# Antibody variants against chloroplast IF-2

The target was the tr-type G domain of chloroplastic translation initiation factor IF-2 from Guillardia theta.

Target sequence: RRAPIVTILGHVDHGKTTLLDKIRQTQIAQKEAGGITQKIAAYKVNVQYKNENRNIVFLDTPGHEAFSNMRSRGINVTDIVILLVAADDGVKPQTIEAINAIKAAKLPIIVAINKIDKDQANIEKVQQELSKYELIPESWGGQTPMIPISASQGTNIDSLLELILLMADIENY

Starting antibody Fv, numbered sequentially along each chain: VH: QVQLVQSGAEVKKPGASVKVSCKAFGYYFLLYIIHWVRQAPGQGLEWVGWIDPFLGLTNYAQKFQGRVTMTRDTSISTAYMELSRLRSDDTAVYYCARGSRRAGALDIWGQGTMVTVSS VL: DIQMTQSPSSVSASVGDRVTIACRASESIGKRLNWYQQRPGKAPQLLIYAASKLQSGVPSRFSGSGSGTDFTLTINSLQPEDFATYYCQQLTRGYMTFGGGTKLEIK

The two are predicted to dock like this:
């Protein structure tokens, strides 16, 4: 069993940096020396899952454009993509670009609906917008896992990590 | 084999509460939403709500909001539905069913639990 | 809430007949419409999902059609085991509703 390699994509200011920082603050994390290339920073995060310690590798890519450029160069290392969408802002142009990149890569996706702590947060509206791009939540009978989080407050971050590991277990049938 | 097995029939007085269990076999319990559906004698199917067993998130039909609580115990792959402040019109068979990723179709059903509310 | 209206509420038919059951949604649900069969004293069983897709193990005499608001379940060459009650069901925005049911009776 190897650690799943995870990339986080989303619109600017939807909380990618805050999420990565929160994960590094609250989990045992080690920077990966000599990752895929010396130009791609990666962090191995240790997570307790079902009474065992598991690892997740997060790639620190700057966005969907870098993700697409890596894949066009034959660098196909990502196992699971997290699509980050802010609950108070919704689907934005870079969200759509990220969705298109994920579909082109044919990779498993988890939607993390961030900033649920904000007064203007509206999870259902975000889910309605995402459904227009064929990302339909499991609670609506769809195939896309969607998890509400607050990166700034740490809400459901441990649950997000557990979901990544659950999906990784499924993908190894 | 994939199945849902529910707890046995209950007889309750008005004002009491009932808790029905639904144990899953033969599949990954955490991956599928569990719905609860009831059917009064001679009547149609009525949706009560669902629980996502992974996060414990729930959603209830408006009619039951404030009277129903859905929970689960992931260690024994079991979902629960508790209905409080029972009335005679809560008399029904209560089913649990597994939500599929195919338009929300309920592809596996429990055998049903008869709950009778009478004085 | 999306209301699901089934018609007819009951129908009498003979073995070998063709029967059509309608289901109407109060707003468009695309193809997110499922059909169930319930025999007396038994839990419902899934027949058709996503308007027209046949569940594994369901005989080919059952078919579904429709999109948007209007849906149809058709049973060709009715068999004795098909005398049961049929329900349509939708799940949209996290809320599920069922049609009122159609009881299919012999004769």
């Amino acid at each position: 069993r190897r650690a799943p390699i995870v990339t986080i994509l989303g619109h600017v200011d939807h909380g990618k940096t805050t999420l990565l920082d929160k994960i590094r603050q609250t989990q045992i994390a080690q920077k990966e020396a000599g990752g895929i290339t010396q130009k791609i920073a990666a962090y191995k995060v240790n997570v307790q899952y079902k009474n065992e310690n598991r690892n997740i590798v997060f790639l620190d890519t700057p966005g969907h454009e870098a993700f697409s450029n890596m894949r066009s160069r034959g660098i196909n290392v990502t196992d699971i993509v997290i699509l980050l969408v802010a609950a108070d802002d919704g689907v934005k142009p870079q969200t759509i670009e990220a969705i298109n990149a994920i579909k082109a890569a044919k990779l498993p996706i988890i939607v993390a609906i961030n900033k649920i702590d904000k007064d203007q947060a509206n999870i259902e509206k975000v889910q309605q917008e995402l459904s227009k791009y064929e990302l339909i939540p499991e609670s609506w009978g769809g195939q896309t896992p969607m998890i509400p989080i607050s990166a700034s407050q740490g809400t459901n971050i441990d649950s997000l990590l557990e979901l990544i590991l659950l999906m990784a277990d499924i993908e190894n049938y | 084999q994939v199945q849902l097995v529910q707890s046995g029939a209950e007889v309750k007085k008005p004002g009491a509460s009932v808790k029905v269990s639904c144990k899953a076999f033969g599949y990954y319990f955490l991956l599928y939403i569990i719905h609860w559906v009831r059917q009064a004698p001679g009547q149609g199917l009525e949706w009560v709500g669902w629980i996502d067993p992974f996060l414990g998130l729930t959603n209830y039909a408006q009619k039951f909001q404030g009277r129903v609580t859905m929970t689960r115990d992931t260690s024994i792959s079991t979902a629960y539905m508790e209905l409080s402040r029972l009335r005679s019109d809560d008399t029904a068979v209560y089913y649990c069913a597994r939500g599929s990723r195919r338009a929300g179709a309920l592809d596996i059903w429990g055998q049903g639990t008869m709950v009778t509310v009478s004085s | 809430d999306i209301q699901m209206t089934q018609s007819p509420s009951s129908v009498s038919a003979s073995v070998g007949d063709r029967v059509t059951i309608a289901c109407r949604a109060s707003e468009s649900i695309g193809k997110r419409l499922n059909w169930y069969q319930q025999r007396p004293g038994k839990a419902p069983q899934l027949l058709i999902y996503a308007a027209s897709k046949l569940q594994s193990g369901v005989p080919s005499r059952f078919s579904g059609s429709g999109s948007g608001t209007d849906f149809t379940l058709t049973i060709n060459s009715l068999q004795p085991e098909d005398f049961a009650t049929y329900y349509c069901q939708q799940l949209t925005r996290g809320y599920m509703t069922f049609g009122g049911g159609t009881k299919l009776e012999i004769k």

Every structure and every effect on binding described here was computed, not measured.

1. The first variant combined VH F to V at position 54, R to S at position 101 and G to L at position 104 with VL L to Q at position 91. The starting design had no reliable pose from which to read contacts. The variant ranked worse. Its pose was also uncertain, leaving no structural explanation.

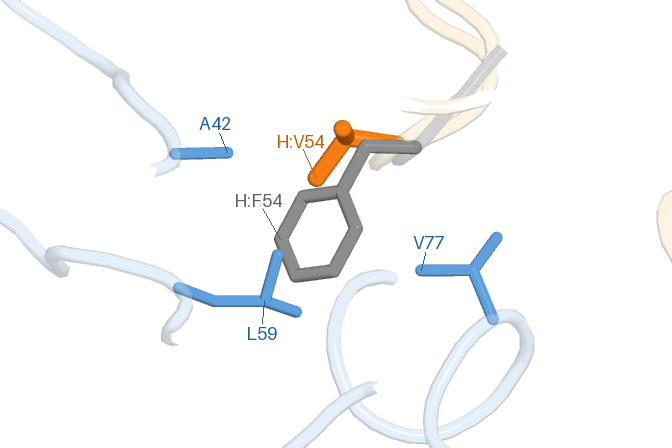
VH F to V at position 54 near target A42, L59 and V77, with the old binder overlaid on the new pose (old side chain gray, new orange, target blue). Each close-up shows one of several predicted models, with close polar atoms joined by dashes; the discussion ignores those that don't recur across predictions.

2. VH F to L at position 54 was tried alone on the starting design. It ranked far better and became the incumbent. A well-defined pose appeared, with VH L54 in CDR-H2 resting against target L163. This helical surface probably accommodated a compact aliphatic side chain more easily than a rigid ring.

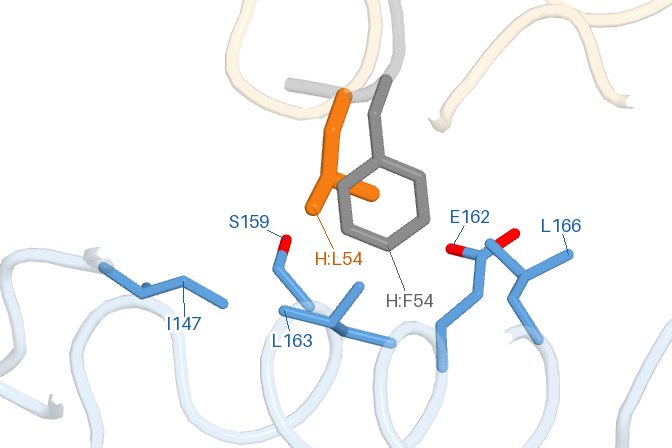
VH F to L at position 54, with target I147, S159, E162, L163 and L166.

3. VH Y to A at position 28, L to E at position 30 and L to Q at position 31 came with VL R to L at position 93. All three VH residues had touched target L166, with Y28 and L31 also reaching target I170, while VL R93 lay against target W140. The result ranked far worse. No dependable pose remained, plausibly because CDR-H1 had lost its hydrophobic face, though no single substitution could be blamed.

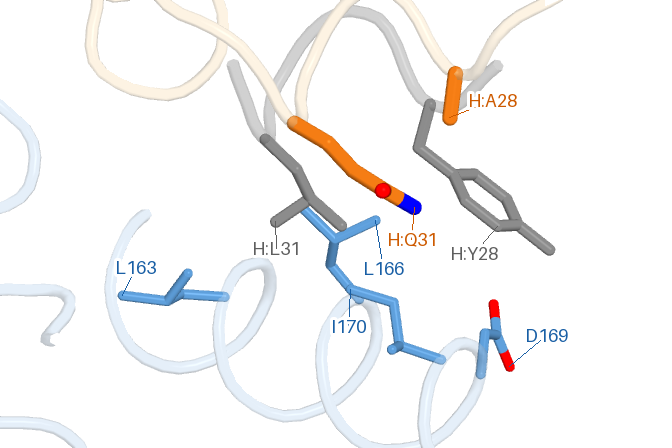
VH Y to A at position 28 and L to Q at position 31, with target L163, L166, D169 and I170.

4. VL R to I at position 93 replaced the arginine beside target W140 with a branched hydrophobe. This ranked worse. Isoleucine still met the tryptophan, and VH Y28 and L30 gained contacts with target D169 and E162, respectively, so the contacts did not explain the drop.

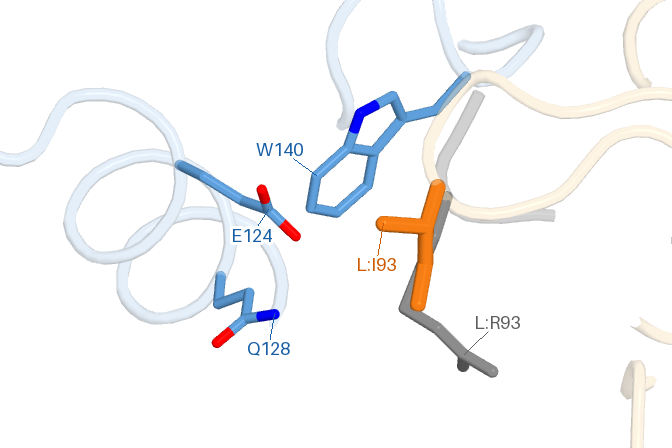
VL R to I at position 93, with target E124, Q128 and W140.

5. VH R to F at position 101 and R to T at position 102 joined VL L to N at position 91 and G to L at position 94. VH R101 had formed a salt bridge with target E138 and touched Q143. VL L91 had leaned on target W140 and G141, while the other two only grazed that loop. The variant ranked far worse and could not be placed reliably. Removing the salt bridge was one possible cause among several.

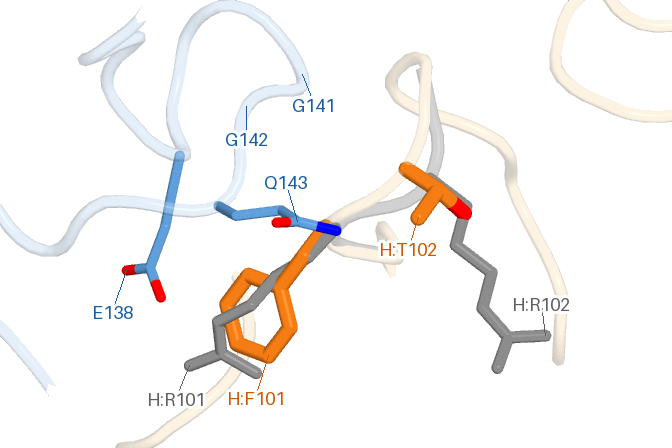
VH R to F at position 101 and R to T at position 102, overlaid on the incumbent's pose near target E138, G141 and Q143.

6. VL L to W at position 91 enlarged a side chain that sat against target W140 and G141. The ranking was far worse, and the pose became uncertain. There was probably too little room for an indole ring beside this loop.

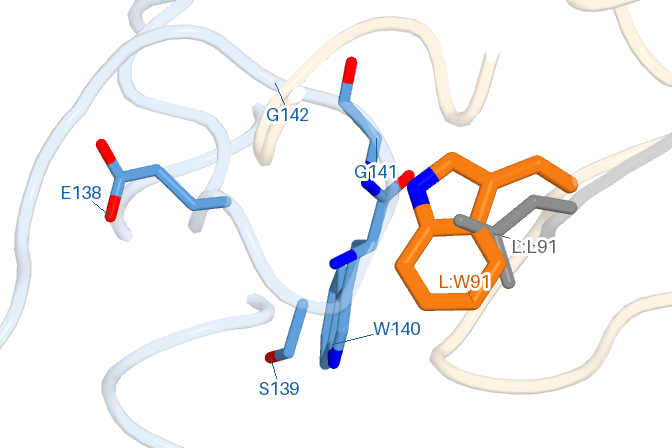
VL L to W at position 91, overlaid on the incumbent's pose beside target E138 through G142.

7. VH received I to A at position 33, L to I at position 55, R to K at position 101 and R to E at position 102. VH L55 had covered target I147, P148 and N156, VH R101 had engaged target E138 and Q143, and the others made only glancing contacts. Together they ranked worse. VH I55 reached only target P148, and VH K101 kept the salt bridge without the accompanying packing. Thinner packing at either site may have mattered.

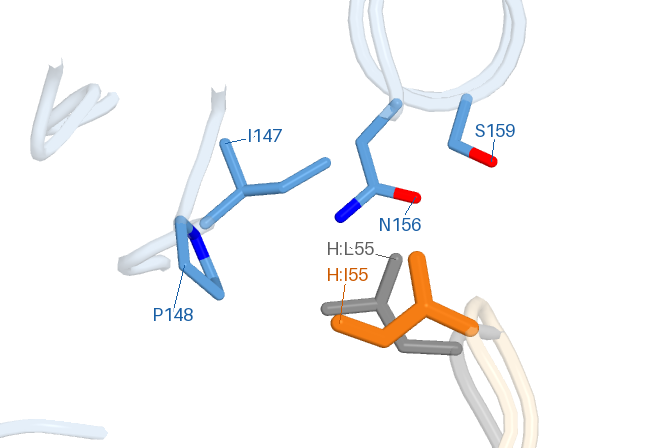
VH L to I at position 55, with target I147, P148, N156 and S159.

8. VH L to K at position 30, I to V at position 33 and R to K at position 102 accompanied VL R to G at position 93. The main existing contacts were VH L30 with target L166 and VL R93 with target W140. The variant ranked about level, so the incumbent stayed. VH K30 formed a salt bridge with target E162 and VH V33 settled against target S139, while VL G93 only brushed the tryptophan. Gains and losses may have cancelled.

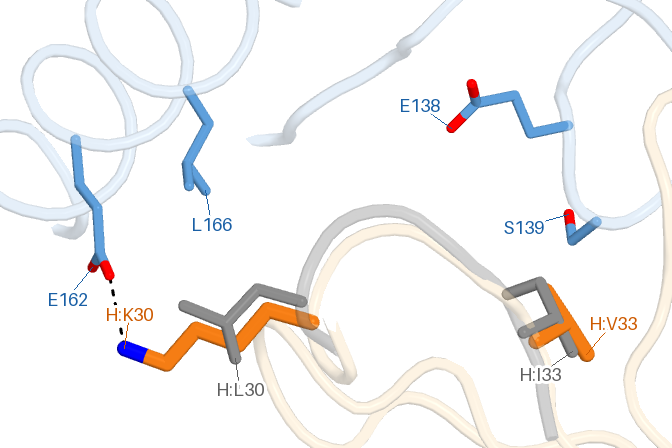
VH L to K at position 30 and I to V at position 33, with target E138, S139, E162 and L166.

9. VL G to V at position 94 added a side chain where glycine had skimmed target S139 and W140. It ranked far worse, with no trustworthy pose. CDR-L3 may have needed glycine's small size or backbone freedom.

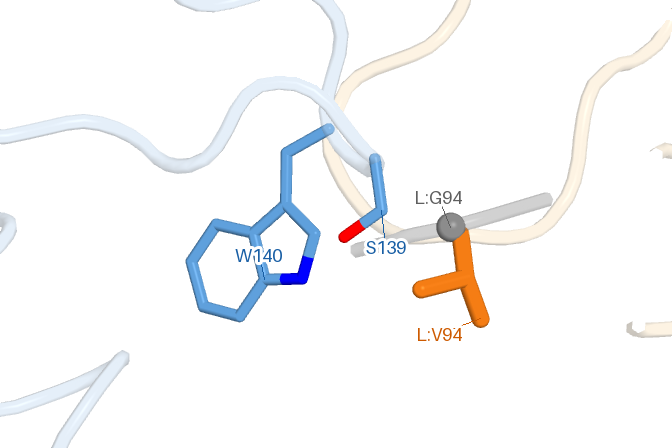
VL G to V at position 94, with target S139 and W140.

10. VH W to H at position 50 shrank the aromatic residue lying against target S139. This variant ranked far worse and lacked a clear pose. The smaller, more polar histidine probably could not replace the broad indole surface.

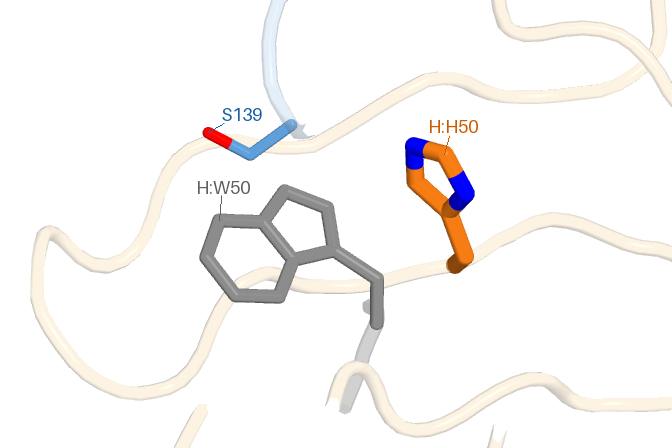
VH W to H at position 50, with target S139.

11. VH L to Y at position 30 put a ring where leucine had touched target L166. A far worse ranking followed, and the binder's placement became uncertain. Since lysine had been accommodated here, tyrosine's rigid bulk seemed a likelier problem than its polarity.

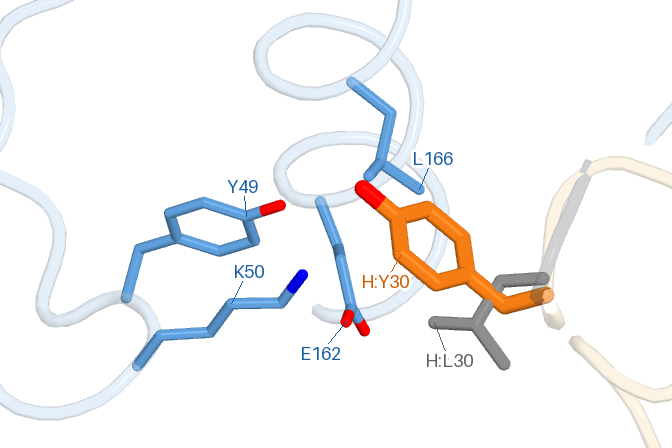
VH L to Y at position 30, overlaid on the incumbent's pose near target Y49, K50, E162 and L166.

12. VH G to H at position 104 altered a CDR-H3 residue whose backbone hydrogen-bonded to that of target G141. The variant ranked far worse, without a convincing pose. Such a close approach between backbones likely left no space for histidine.

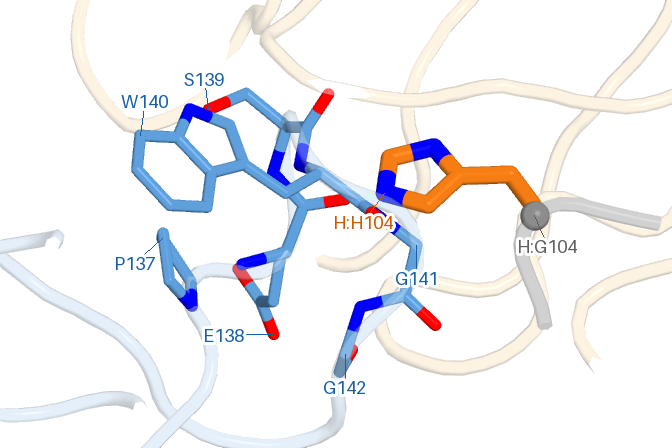
VH G to H at position 104, overlaid on the incumbent's pose beside target P137 through G142.

13. VL R to G at position 93, now alone, removed the side chain resting on target W140. It ranked worse. Glycine kept only a faint contact there, although VH L30 gained one with target E162. This suggested that the VH substitutions in variant 8 had collectively offset a cost at this position.

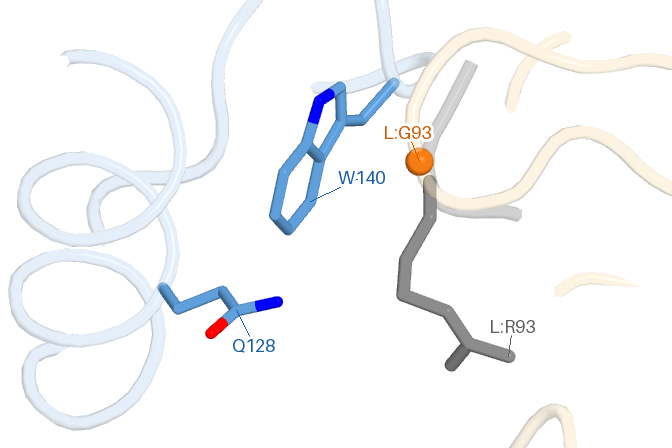
VL R to G at position 93, with target Q128 and W140.

14. VH Y to R at position 28, L to Y at position 55 and S to V at position 100 came with VL R to K at position 93. VH Y28 had contacted target L166 and I170, VH L55 the patch around target P148, and VL R93 target W140, while VH S100 had no consistent partner. The combination ranked far worse and left the pose unresolved. Disturbing two hydrophobic contacts at once was a plausible cause.

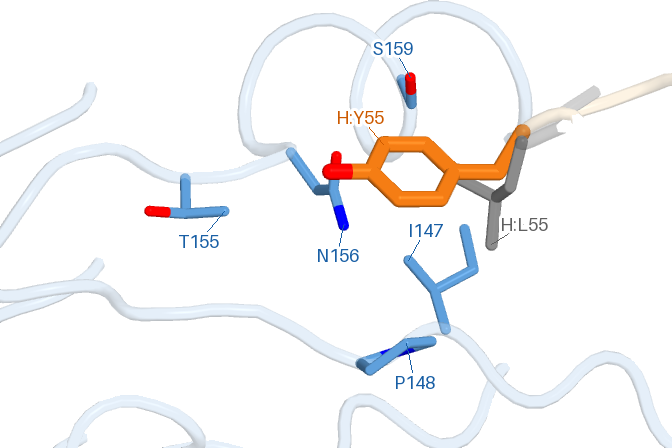
VH L to Y at position 55, overlaid on the incumbent's pose near target I147, P148 and N156.

15. VH D to E at position 52 lengthened an acidic CDR-H2 residue that had no lasting contact with the target. It ranked better and was carried forward. The glutamate found no steady partner either, but VH I33 now rested against target S139. The benefit was probably indirect, perhaps through a small adjustment of the binder's loops.

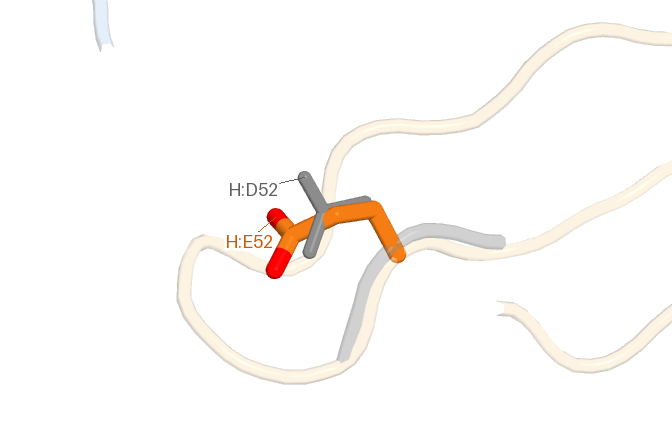
VH D to E at position 52, with no target residue near enough to draw.

16. VH L to K at position 30 and S to N at position 100 joined VL L to Q at position 91 and R to S at position 93. VH L30 had touched target L166, VH S100 had grazed target G141, and both VL residues had met target W140, with L91 also reaching target G141. The variant ranked better and became the incumbent. VH K30 kept the contact with target L166 and added a salt bridge to target E162. VL Q91 hydrogen-bonded to the backbone of target S139 and G141, while VH W50 and VL R32 gained bonds to the same loop's backbone and VH L57 reached target P148. These additions may have outweighed the lighter contact at VL S93, though no substitution was tested alone.

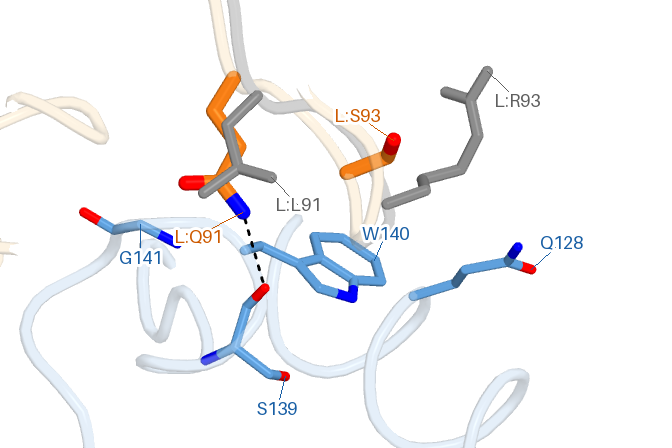
VL L to Q at position 91 and R to S at position 93, with target Q128, S139, W140 and G141.

17. VH L to V at position 31 shortened a side chain spanning target L166 and I170. It ranked far worse. Valine reached only L166, VH I33 lost its packing against target E138, and VL Q91 lost its hydrogen bond to target G141. Leucine's reach apparently helped seat the wider interface.

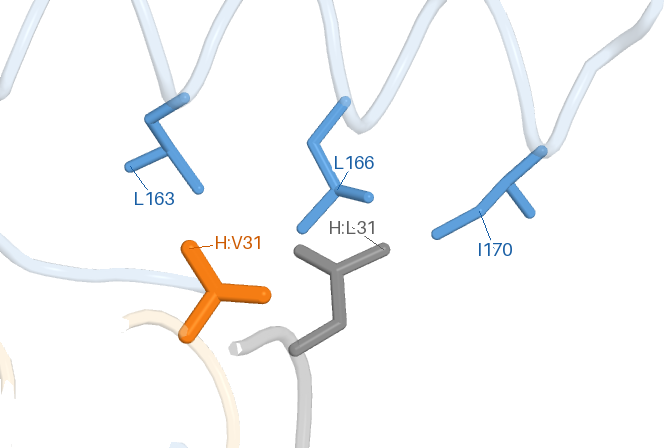
VH L to V at position 31, with target L163, L166 and I170.

Variant 16 was the best overall, ranking far better than the start with a confidently predicted interface. It carried the new residues VH K30, E52, L54 and N100 and VL Q91 and S93.

Final design: VH: QVQLVQSGAEVKKPGASVKVSCKAFGYYFKLYIIHWVRQAPGQGLEWVGWIEPLLGLTNYAQKFQGRVTMTRDTSISTAYMELSRLRSDDTAVYYCARGNRRAGALDIWGQGTMVTVSS VL: DIQMTQSPSSVSASVGDRVTIACRASESIGKRLNWYQQRPGKAPQLLIYAASKLQSGVPSRFSGSGSGTDFTLTINSLQPEDFATYYCQQQTSGYMTFGGGTKLEIK

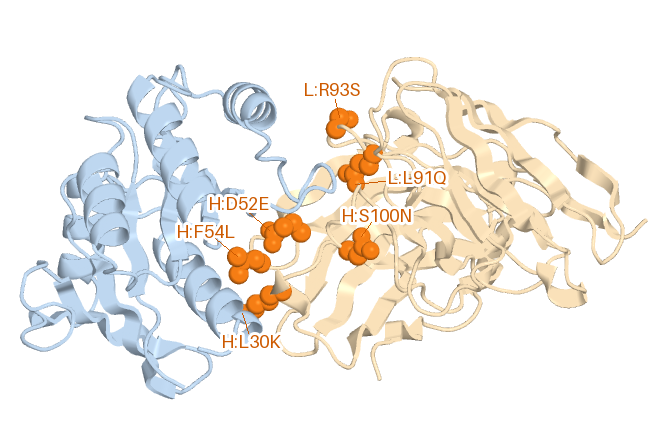
The final complex, with the target pale blue, the binder pale orange and side chains that differ from the start as orange spheres.

Along the target helix bearing L163, L166 and I170, the predictions favored hydrophobic side chains of closely matched size: leucines at VH 31 and 54, alongside VH Y28. Lysine at VH 30 supplied both packing and a partner for target E162, while VH L55 and L57 covered the strand around target P148. Glutamate at VH 52 appeared to help indirectly.

At the target loop from E138 to Q143, the favored design paired a salt bridge from VH R101 with hydrogen bonds to the target backbone from VH W50, A103 and G104 and VL R32 and Q91. The predictions argued against rings at VH 30, 54 and 104 or VL 91, against valine at VL 94, and against shrinking VH L31 or W50. Replacing VL R93 was tolerated only alongside other substitutions.